Biochemist: The target is an alpha-D-phosphohexomutase C-terminal domain-containing protein from Prevotellaceae, possibly just one domain of it: MALFLTGLAKKKCKVSELRATFPNYTIAKNRIDLTPDTDIDAILHNIKDIYANDSNATVNDIDGVKIDFPDSWVHLRKSNTEPIIRVYSEAATIEQADALAKKITDIVN

The starting binder is a nanobody: EVQLVESGGGLVQTGDSLRLSCAASGSDLSNDAMAWFRQAPGKQRELVARVSGDGTANYADFAKVRFTISRDTAKQTVYLQMSSLRPEDTAVYYCAVIRGVDLYWGQGTQVTVSS

Predicted complex (target, then binder):
């Protein structure tokens, strides 16, 4: 999606110039599918506790759990409409964003 | 590369104490957090306690009173002292190093608490 709808601008295309002002950061969208036995709140609480008071991470739990690292972030929240946890992440590349999401979600297993 | 070897697990009775040890090897770990997790059968893995490079410890609610995490930086070893053990503490206990977003895991040590 970021390919051509992000387009170009004065530096490239209009949206491409916006991307050039903010390094090539990309958002990955992932999810954890839930089973009837899955305790969503326990999952989110566990992930929060791992990074709480970590000097290299900032945790916000107002809406699910968002963890900010120096060059990336991951945000987990319960879906109101589907039995899933939405896992959004942003990093310098889509591959790095997906890897971050996988590292965080693998903690649960 | 980080390698972790847990020891100290076993079969104990309700009310007993047990001390787990985890020896870490690899590059300098002084700035990394180290932690204990546990996973009971059919349950998700959960944090028990963590200790940062500066020695600051944090505990899950269930562990705050009965468990103590400590580290010996010179030996690159982390310990979990468990007291007043209960059958619900039965789990595989895993040592971990937390380095930014990366977690490095040991193989785990079984703790079984009989009633």

How does it sit?

Structural biologist: Every structure is computed, as is every verdict on whether binding rises, falls or holds; nothing is measured. Numbering is sequential along each chain, without an antibody scheme.

The binder's framework residues Phe37 and Leu47 lie against the target's helical Ile50, with Leu47 also touching Asp49. The backbones of binder Arg45 and Leu47 hydrogen-bond to target Asn46, while binder Gln44 rests on target Ile43 and Val108. In CDR2, Arg50 meets target Ile50 and Ala52, and Asn58 meets target Asn53. In CDR3, Val101 contacts target Phe69, Leu100 and Lys103, Asp102 forms a salt bridge with that lysine, and Leu103 touches target Ile107.

Biochemist: What happens with the binder's arginine 50 to lysine?

Structural biologist: A large predicted gain, making this candidate the reference for comparison. Arginine leans on target Ile50 and hydrogen-bonds to the backbone of Ala52. Lysine bonds to the backbones of Asp49, Ile50 and Ala52, where a helix gives way to a loop. Its compact charged tip probably suits the exposed carbonyls there better. Elsewhere, binder Gln44 loses touch with target Ile43.

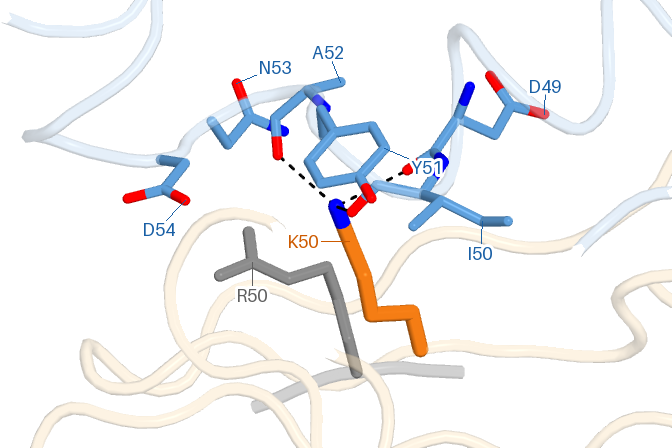
Arginine 50 to lysine near target Asp49, Ile50 and Ala52, with the old side chain gray, the new one orange and target residues blue. Throughout, dashed lines are the polar contacts of just the one model drawn; the description keeps to bonds found in a majority of the models.

Biochemist: And serine 52 to leucine in CDR2, with valine 101 to alanine in CDR3?

Structural biologist: The pair is predicted to improve binding, and both substitutions enter the reference. Binder Leu52 rests on target Asn53, which serine only grazes. Binder Ala101 keeps valine's backbone hydrogen bond to target Tyr51 and its contact with Phe69, but gives up Leu100, Lys103 and Ile104. Binder Gln44 regains target Ile43. Neither substitution can take the credit alone.

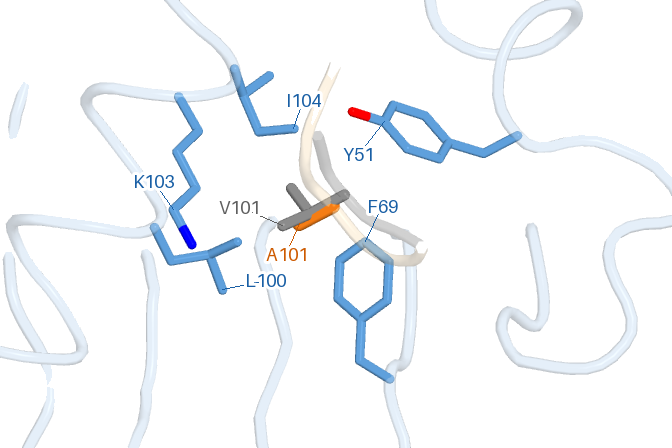
Valine 101 to alanine beside target Tyr51, Phe69, Leu100, Lys103 and Ile104.

Biochemist: What about leucine 103 to tyrosine in CDR3?

Structural biologist: It is predicted to bind far worse. The binder's leucine sits against target Ile50 and Ile107, while with tyrosine no reliable complex emerges. A larger ring with a polar tip may fit poorly between those aliphatic side chains.

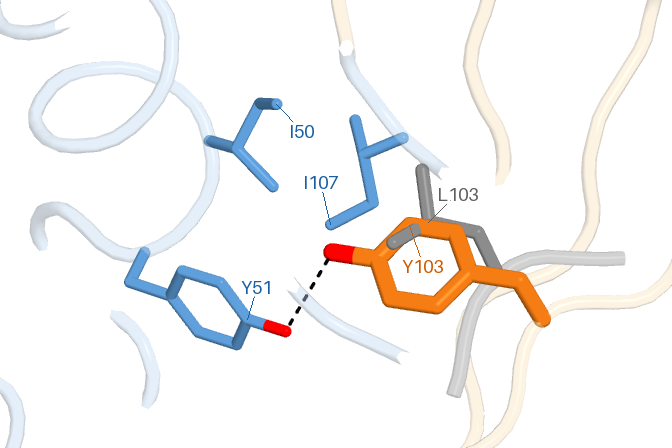
Leucine 103 to tyrosine by target Ile50, Tyr51 and Ile107.

Biochemist: Suppose the same loop takes isoleucine 98 to leucine.

Structural biologist: That is predicted to weaken binding. Both side chains lie against target Ile50 and Tyr51, so the contacts don't explain the loss, and isoleucine stays.

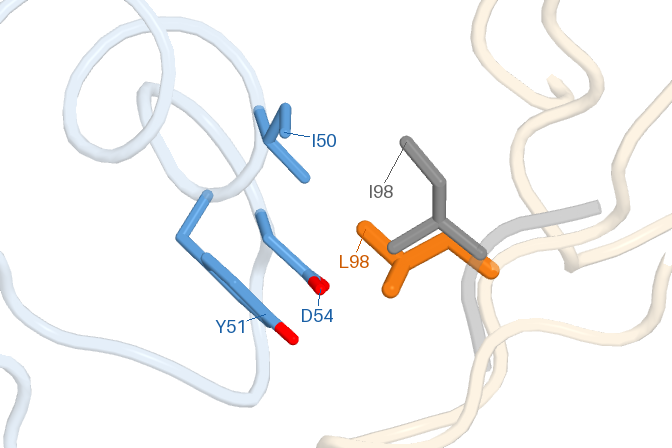
Isoleucine 98 to leucine near target Ile50, Tyr51 and Asp54.

Biochemist: How does glycine 100 to threonine fare alongside leucine 103 to tyrosine?

Structural biologist: A large predicted loss. In the reference, binder Gly100 skims target Tyr51, Asp54 and Phe69, and binder Leu103 meets the target isoleucines; the candidate cannot be placed with confidence. Tyrosine does comparable harm alone, so this says little about threonine.

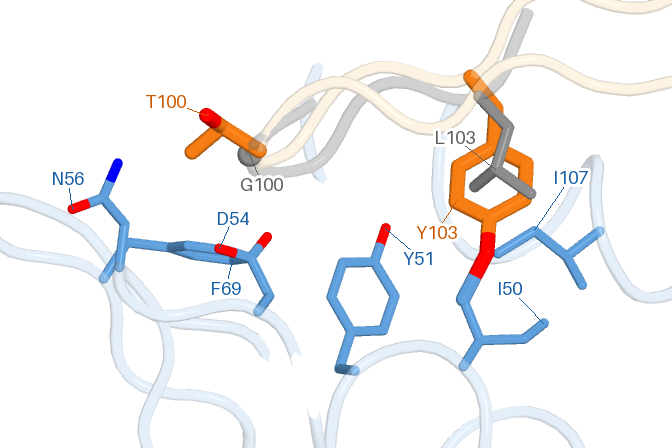
Leucine 103 to tyrosine and glycine 100 to threonine, with target Ile50, Tyr51, Phe69 and Ile107.

Biochemist: Then isoleucine 98 to leucine with glycine 100 to proline?

Structural biologist: Together they are predicted to impair binding severely. Both original residues border target Tyr51, and their replacements leave the binder's position uncertain. Leucine alone costs less, so proline may add harm by restricting the CDR3 backbone.

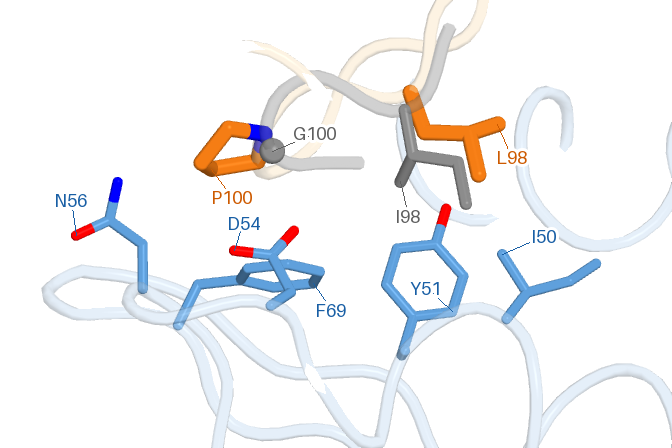
Glycine 100 to proline and isoleucine 98 to leucine beside target Ile50, Tyr51, Asp54 and Phe69.

Biochemist: What of isoleucine 98 to phenylalanine plus aspartate 102 to arginine?

Structural biologist: Binding is predicted to diminish sharply, with no dependable arrangement. Binder Asp102 pairs with target Lys103, so arginine would bring like charges together. Phenylalanine could also crowd target Ile50 and Tyr51. Either might be responsible.

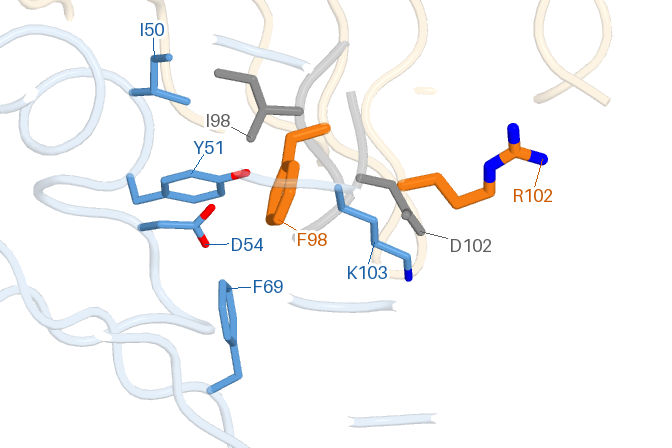
Isoleucine 98 to phenylalanine and aspartate 102 to arginine, laid onto the earlier pose near target Ile50, Tyr51 and Lys103.

Biochemist: And the binder's lysine 50 to tryptophan with leucine 103 to isoleucine?

Structural biologist: This candidate is predicted to bind much worse, and it docks unconvincingly. Tryptophan cannot reproduce lysine's spread of hydrogen bonds to the target backbone, and isoleucine branches differently against target Ile50 and Ile107. Their effects can't be separated.

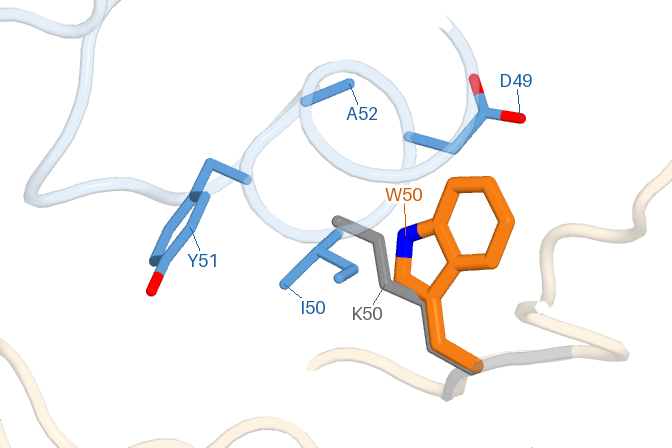
Lysine 50 to tryptophan, laid onto the earlier pose by target Asp49, Ile50, Tyr51 and Ala52.

Biochemist: Within CDR2, how about lysine 50 to glutamine and leucine 52 to proline?

Structural biologist: They bring a steep predicted loss. The reference's hydrogen bonds at the target's helix end and its contact with target Asn53 give way to an unresolved interface. Glutamine is shorter than lysine and uncharged, while proline may distort the loop.

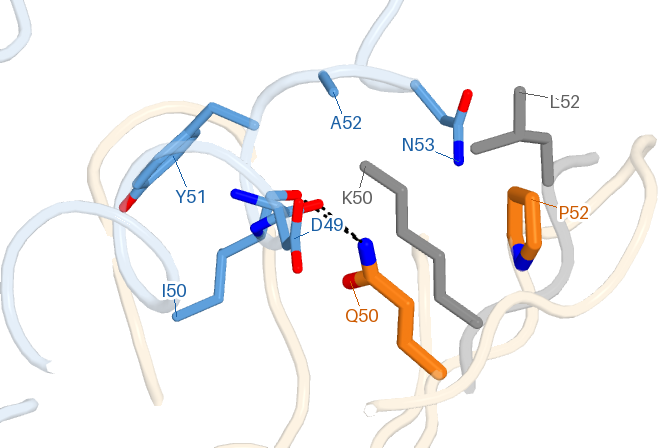
Lysine 50 to glutamine and leucine 52 to proline, with target Asp49, Ile50, Ala52 and Asn53.

Biochemist: What does asparagine 58 to serine do?

Structural biologist: Predicted binding is essentially unchanged, and the reference stands. This CDR2 asparagine only brushes target Ala52 and Asn53, and serine makes no lasting contact, suggesting the position contributes little.

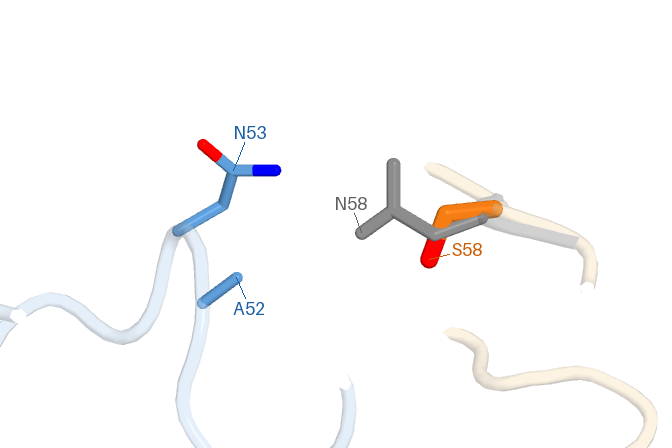
Asparagine 58 to serine near target Ala52 and Asn53.

Biochemist: Take glycine 100 to tryptophan with alanine 101 to isoleucine.

Structural biologist: The combination is predicted to weaken binding greatly. Binder Trp100 reaches target Pro70. Binder Ile101 retains the backbone bond to target Tyr51 and lies against Tyr51, Phe69, Leu100, Lys103 and Ile104, well beyond alanine's reach. The added contacts don't account for the loss; perhaps the bulk strains the loop.

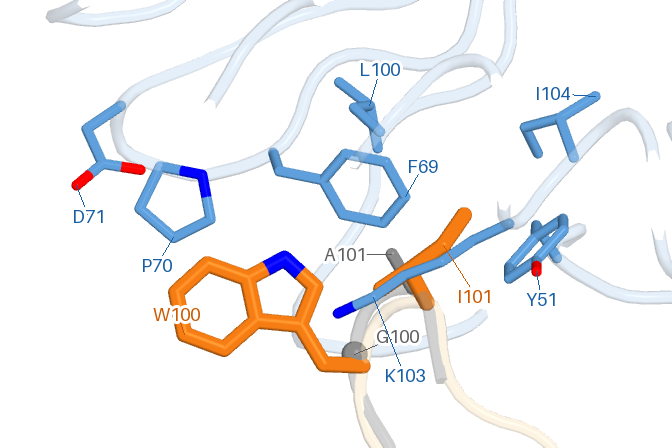
Alanine 101 to isoleucine and glycine 100 to tryptophan among target Tyr51, Phe69, Pro70, Leu100, Lys103 and Ile104.

Biochemist: And isoleucine 98 to valine with alanine 101 to aspartate?

Structural biologist: A heavy predicted loss, with no trustworthy docking. Valine offers less surface to target Ile50 and Tyr51, and aspartate would put a charge where alanine touches target Phe69. Both are plausible costs.

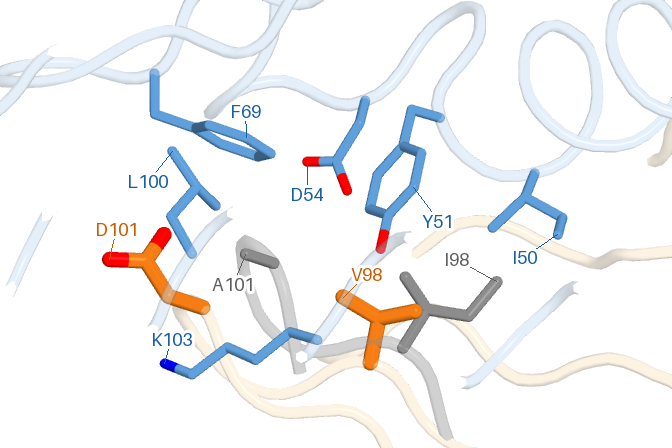
Alanine 101 to aspartate and isoleucine 98 to valine, laid onto the earlier pose near target Ile50, Tyr51 and Phe69.

Biochemist: What if isoleucine 98 to leucine accompanies alanine 101 to isoleucine?

Structural biologist: That is predicted to impair binding badly. The reference's contacts with target Ile50, Tyr51 and Phe69 can no longer be modelled reliably. The drop exceeds that for leucine alone, hinting that binder Ile101 is too bulky here.

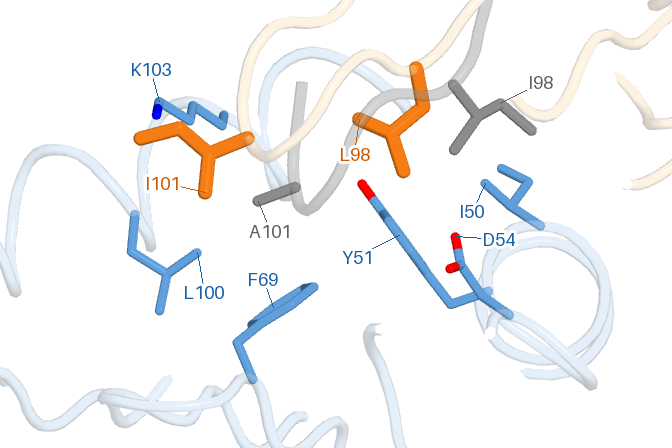
Alanine 101 to isoleucine and isoleucine 98 to leucine, laid onto the earlier pose by target Ile50, Tyr51, Phe69 and Leu100.

Biochemist: How do the binder's lysine 50 to glutamine and glycine 100 to alanine fare?

Structural biologist: They are predicted to bind far worse, leaving the placement in doubt. Alanine adds only a methyl near target Tyr51 and Phe69, while glutamine removes the charge facing the target's helix end. Glutamine's recurrence in weak candidates makes it a suspect, though it never appears alone.

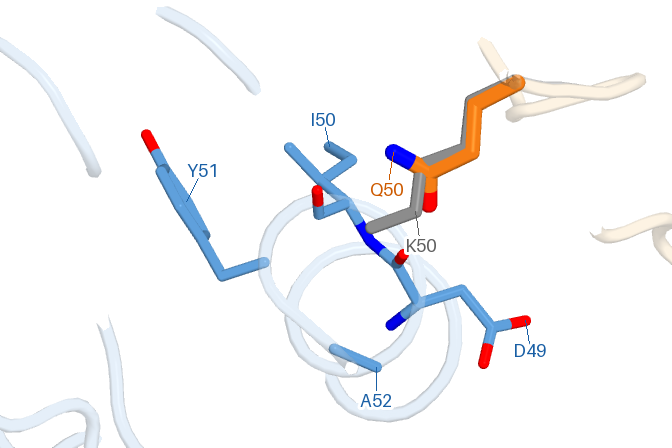
Lysine 50 to glutamine, laid onto the earlier pose beside target Asp49, Ile50, Tyr51 and Ala52.

Biochemist: And glycine 100 to alanine with alanine 101 to proline?

Structural biologist: This pair is predicted to strengthen binding and becomes the reference. Binder Ala100 settles against target Tyr51 and Phe69, which glycine only skims. Binder Pro101 keeps the backbone bond to Tyr51 and the Phe69 contact, and adds target Leu100. The two may stiffen the loop while filling space modestly, though their shares are unknown. Alanine's presence here also points to glutamine as the previous candidate's problem.

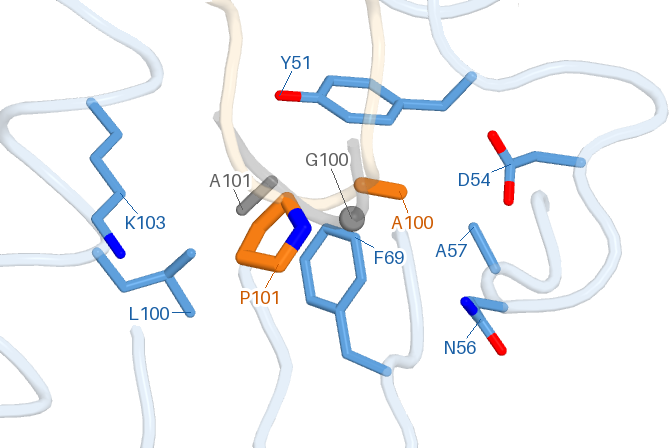
Alanine 101 to proline and glycine 100 to alanine, with target Tyr51, Phe69 and Leu100.

Biochemist: What about isoleucine 98 to glutamate with alanine 100 to glutamate?

Structural biologist: They are predicted to diminish binding drastically, and no credible complex forms. Binder Ile98 now only grazes target Ile50 and Asp54, while binder Ala100 meets the aromatic rings. Glutamates would bring charge to a hydrophobic patch and might repel Asp54.

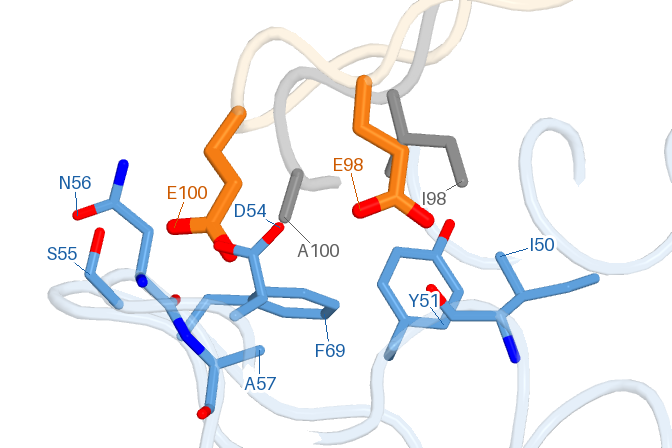
Alanine 100 to glutamate and isoleucine 98 to glutamate, laid onto the earlier pose near target Ile50, Tyr51, Asp54 and Phe69.

Biochemist: And isoleucine 98 to leucine with proline 101 to leucine?

Structural biologist: A large predicted loss, with the binder's orientation unsettled. Replacing proline trades a compact ring against target Phe69 and Leu100 for a longer, flexible side chain. Binder Leu98 is already unfavorable alone in an earlier reference, so both may contribute.

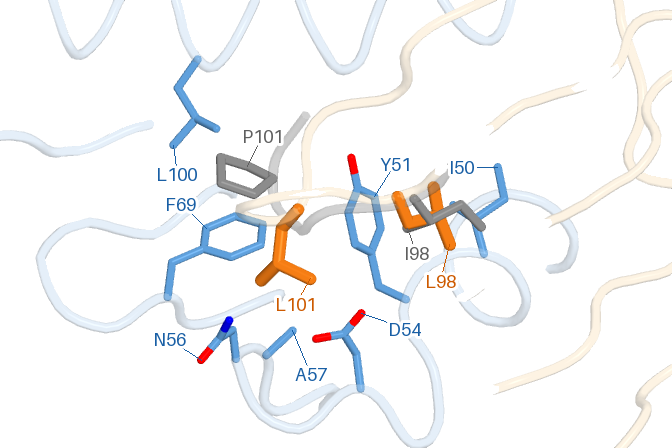
Proline 101 to leucine and isoleucine 98 to leucine, laid onto the earlier pose by target Ile50, Tyr51, Phe69 and Leu100.

Biochemist: Which design comes out best overall?

Structural biologist: The one carrying Lys50, Leu52, Ala100 and Pro101. It is predicted to bind far better than the start, with a confidently modelled interface. Its sequence is: EVQLVESGGGLVQTGDSLRLSCAASGSDLSNDAMAWFRQAPGKQRELVAKVLGDGTANYADFAKVRFTISRDTAKQTVYLQMSSLRPEDTAVYYCAVIRAPDLYWGQGTQVTVSS

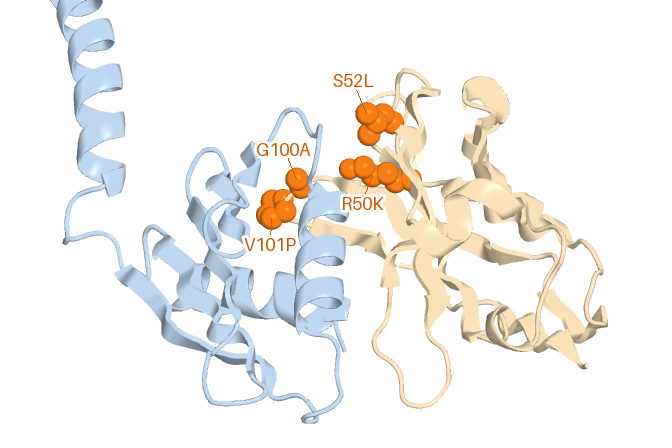
The final complex, with the target pale blue, the binder pale orange and side chains that differ from the start as orange spheres.

Biochemist: So what does this target want from a binder?

Structural biologist: The predictions favor hydrophobic cover for target Ile50, supplied by binder Phe37, Leu47 and Leu103, the last also reaching target Ile107. They favor lysine at binder position 50, bonding to the backbone at the target's helix end. Binder positions 100 and 101 do best with compact nonpolar residues, alanine and proline, around target Tyr51, Phe69 and Leu100, preserving the backbone bond to Tyr51. Binder Asp102 supplies a negative partner for target Lys103, and isoleucine remains preferred at binder position 98.

The framework adds Leu47's backbone bond to target Asn46, Gln44's contacts with target Ile43 and Val108, and Gln39's bond to the backbone of target Asn109. Binder position 58 appears tolerant, and Leu52's own contribution is uncertain.

The clearest things to avoid in the binder are tyrosine at 103 and leucine at 98. With less certainty, because those substitutions come in pairs, the predictions also disfavor losing the lysine at 50, reversing the charge at 102, and putting bulky or acidic side chains at 98, 100 or 101.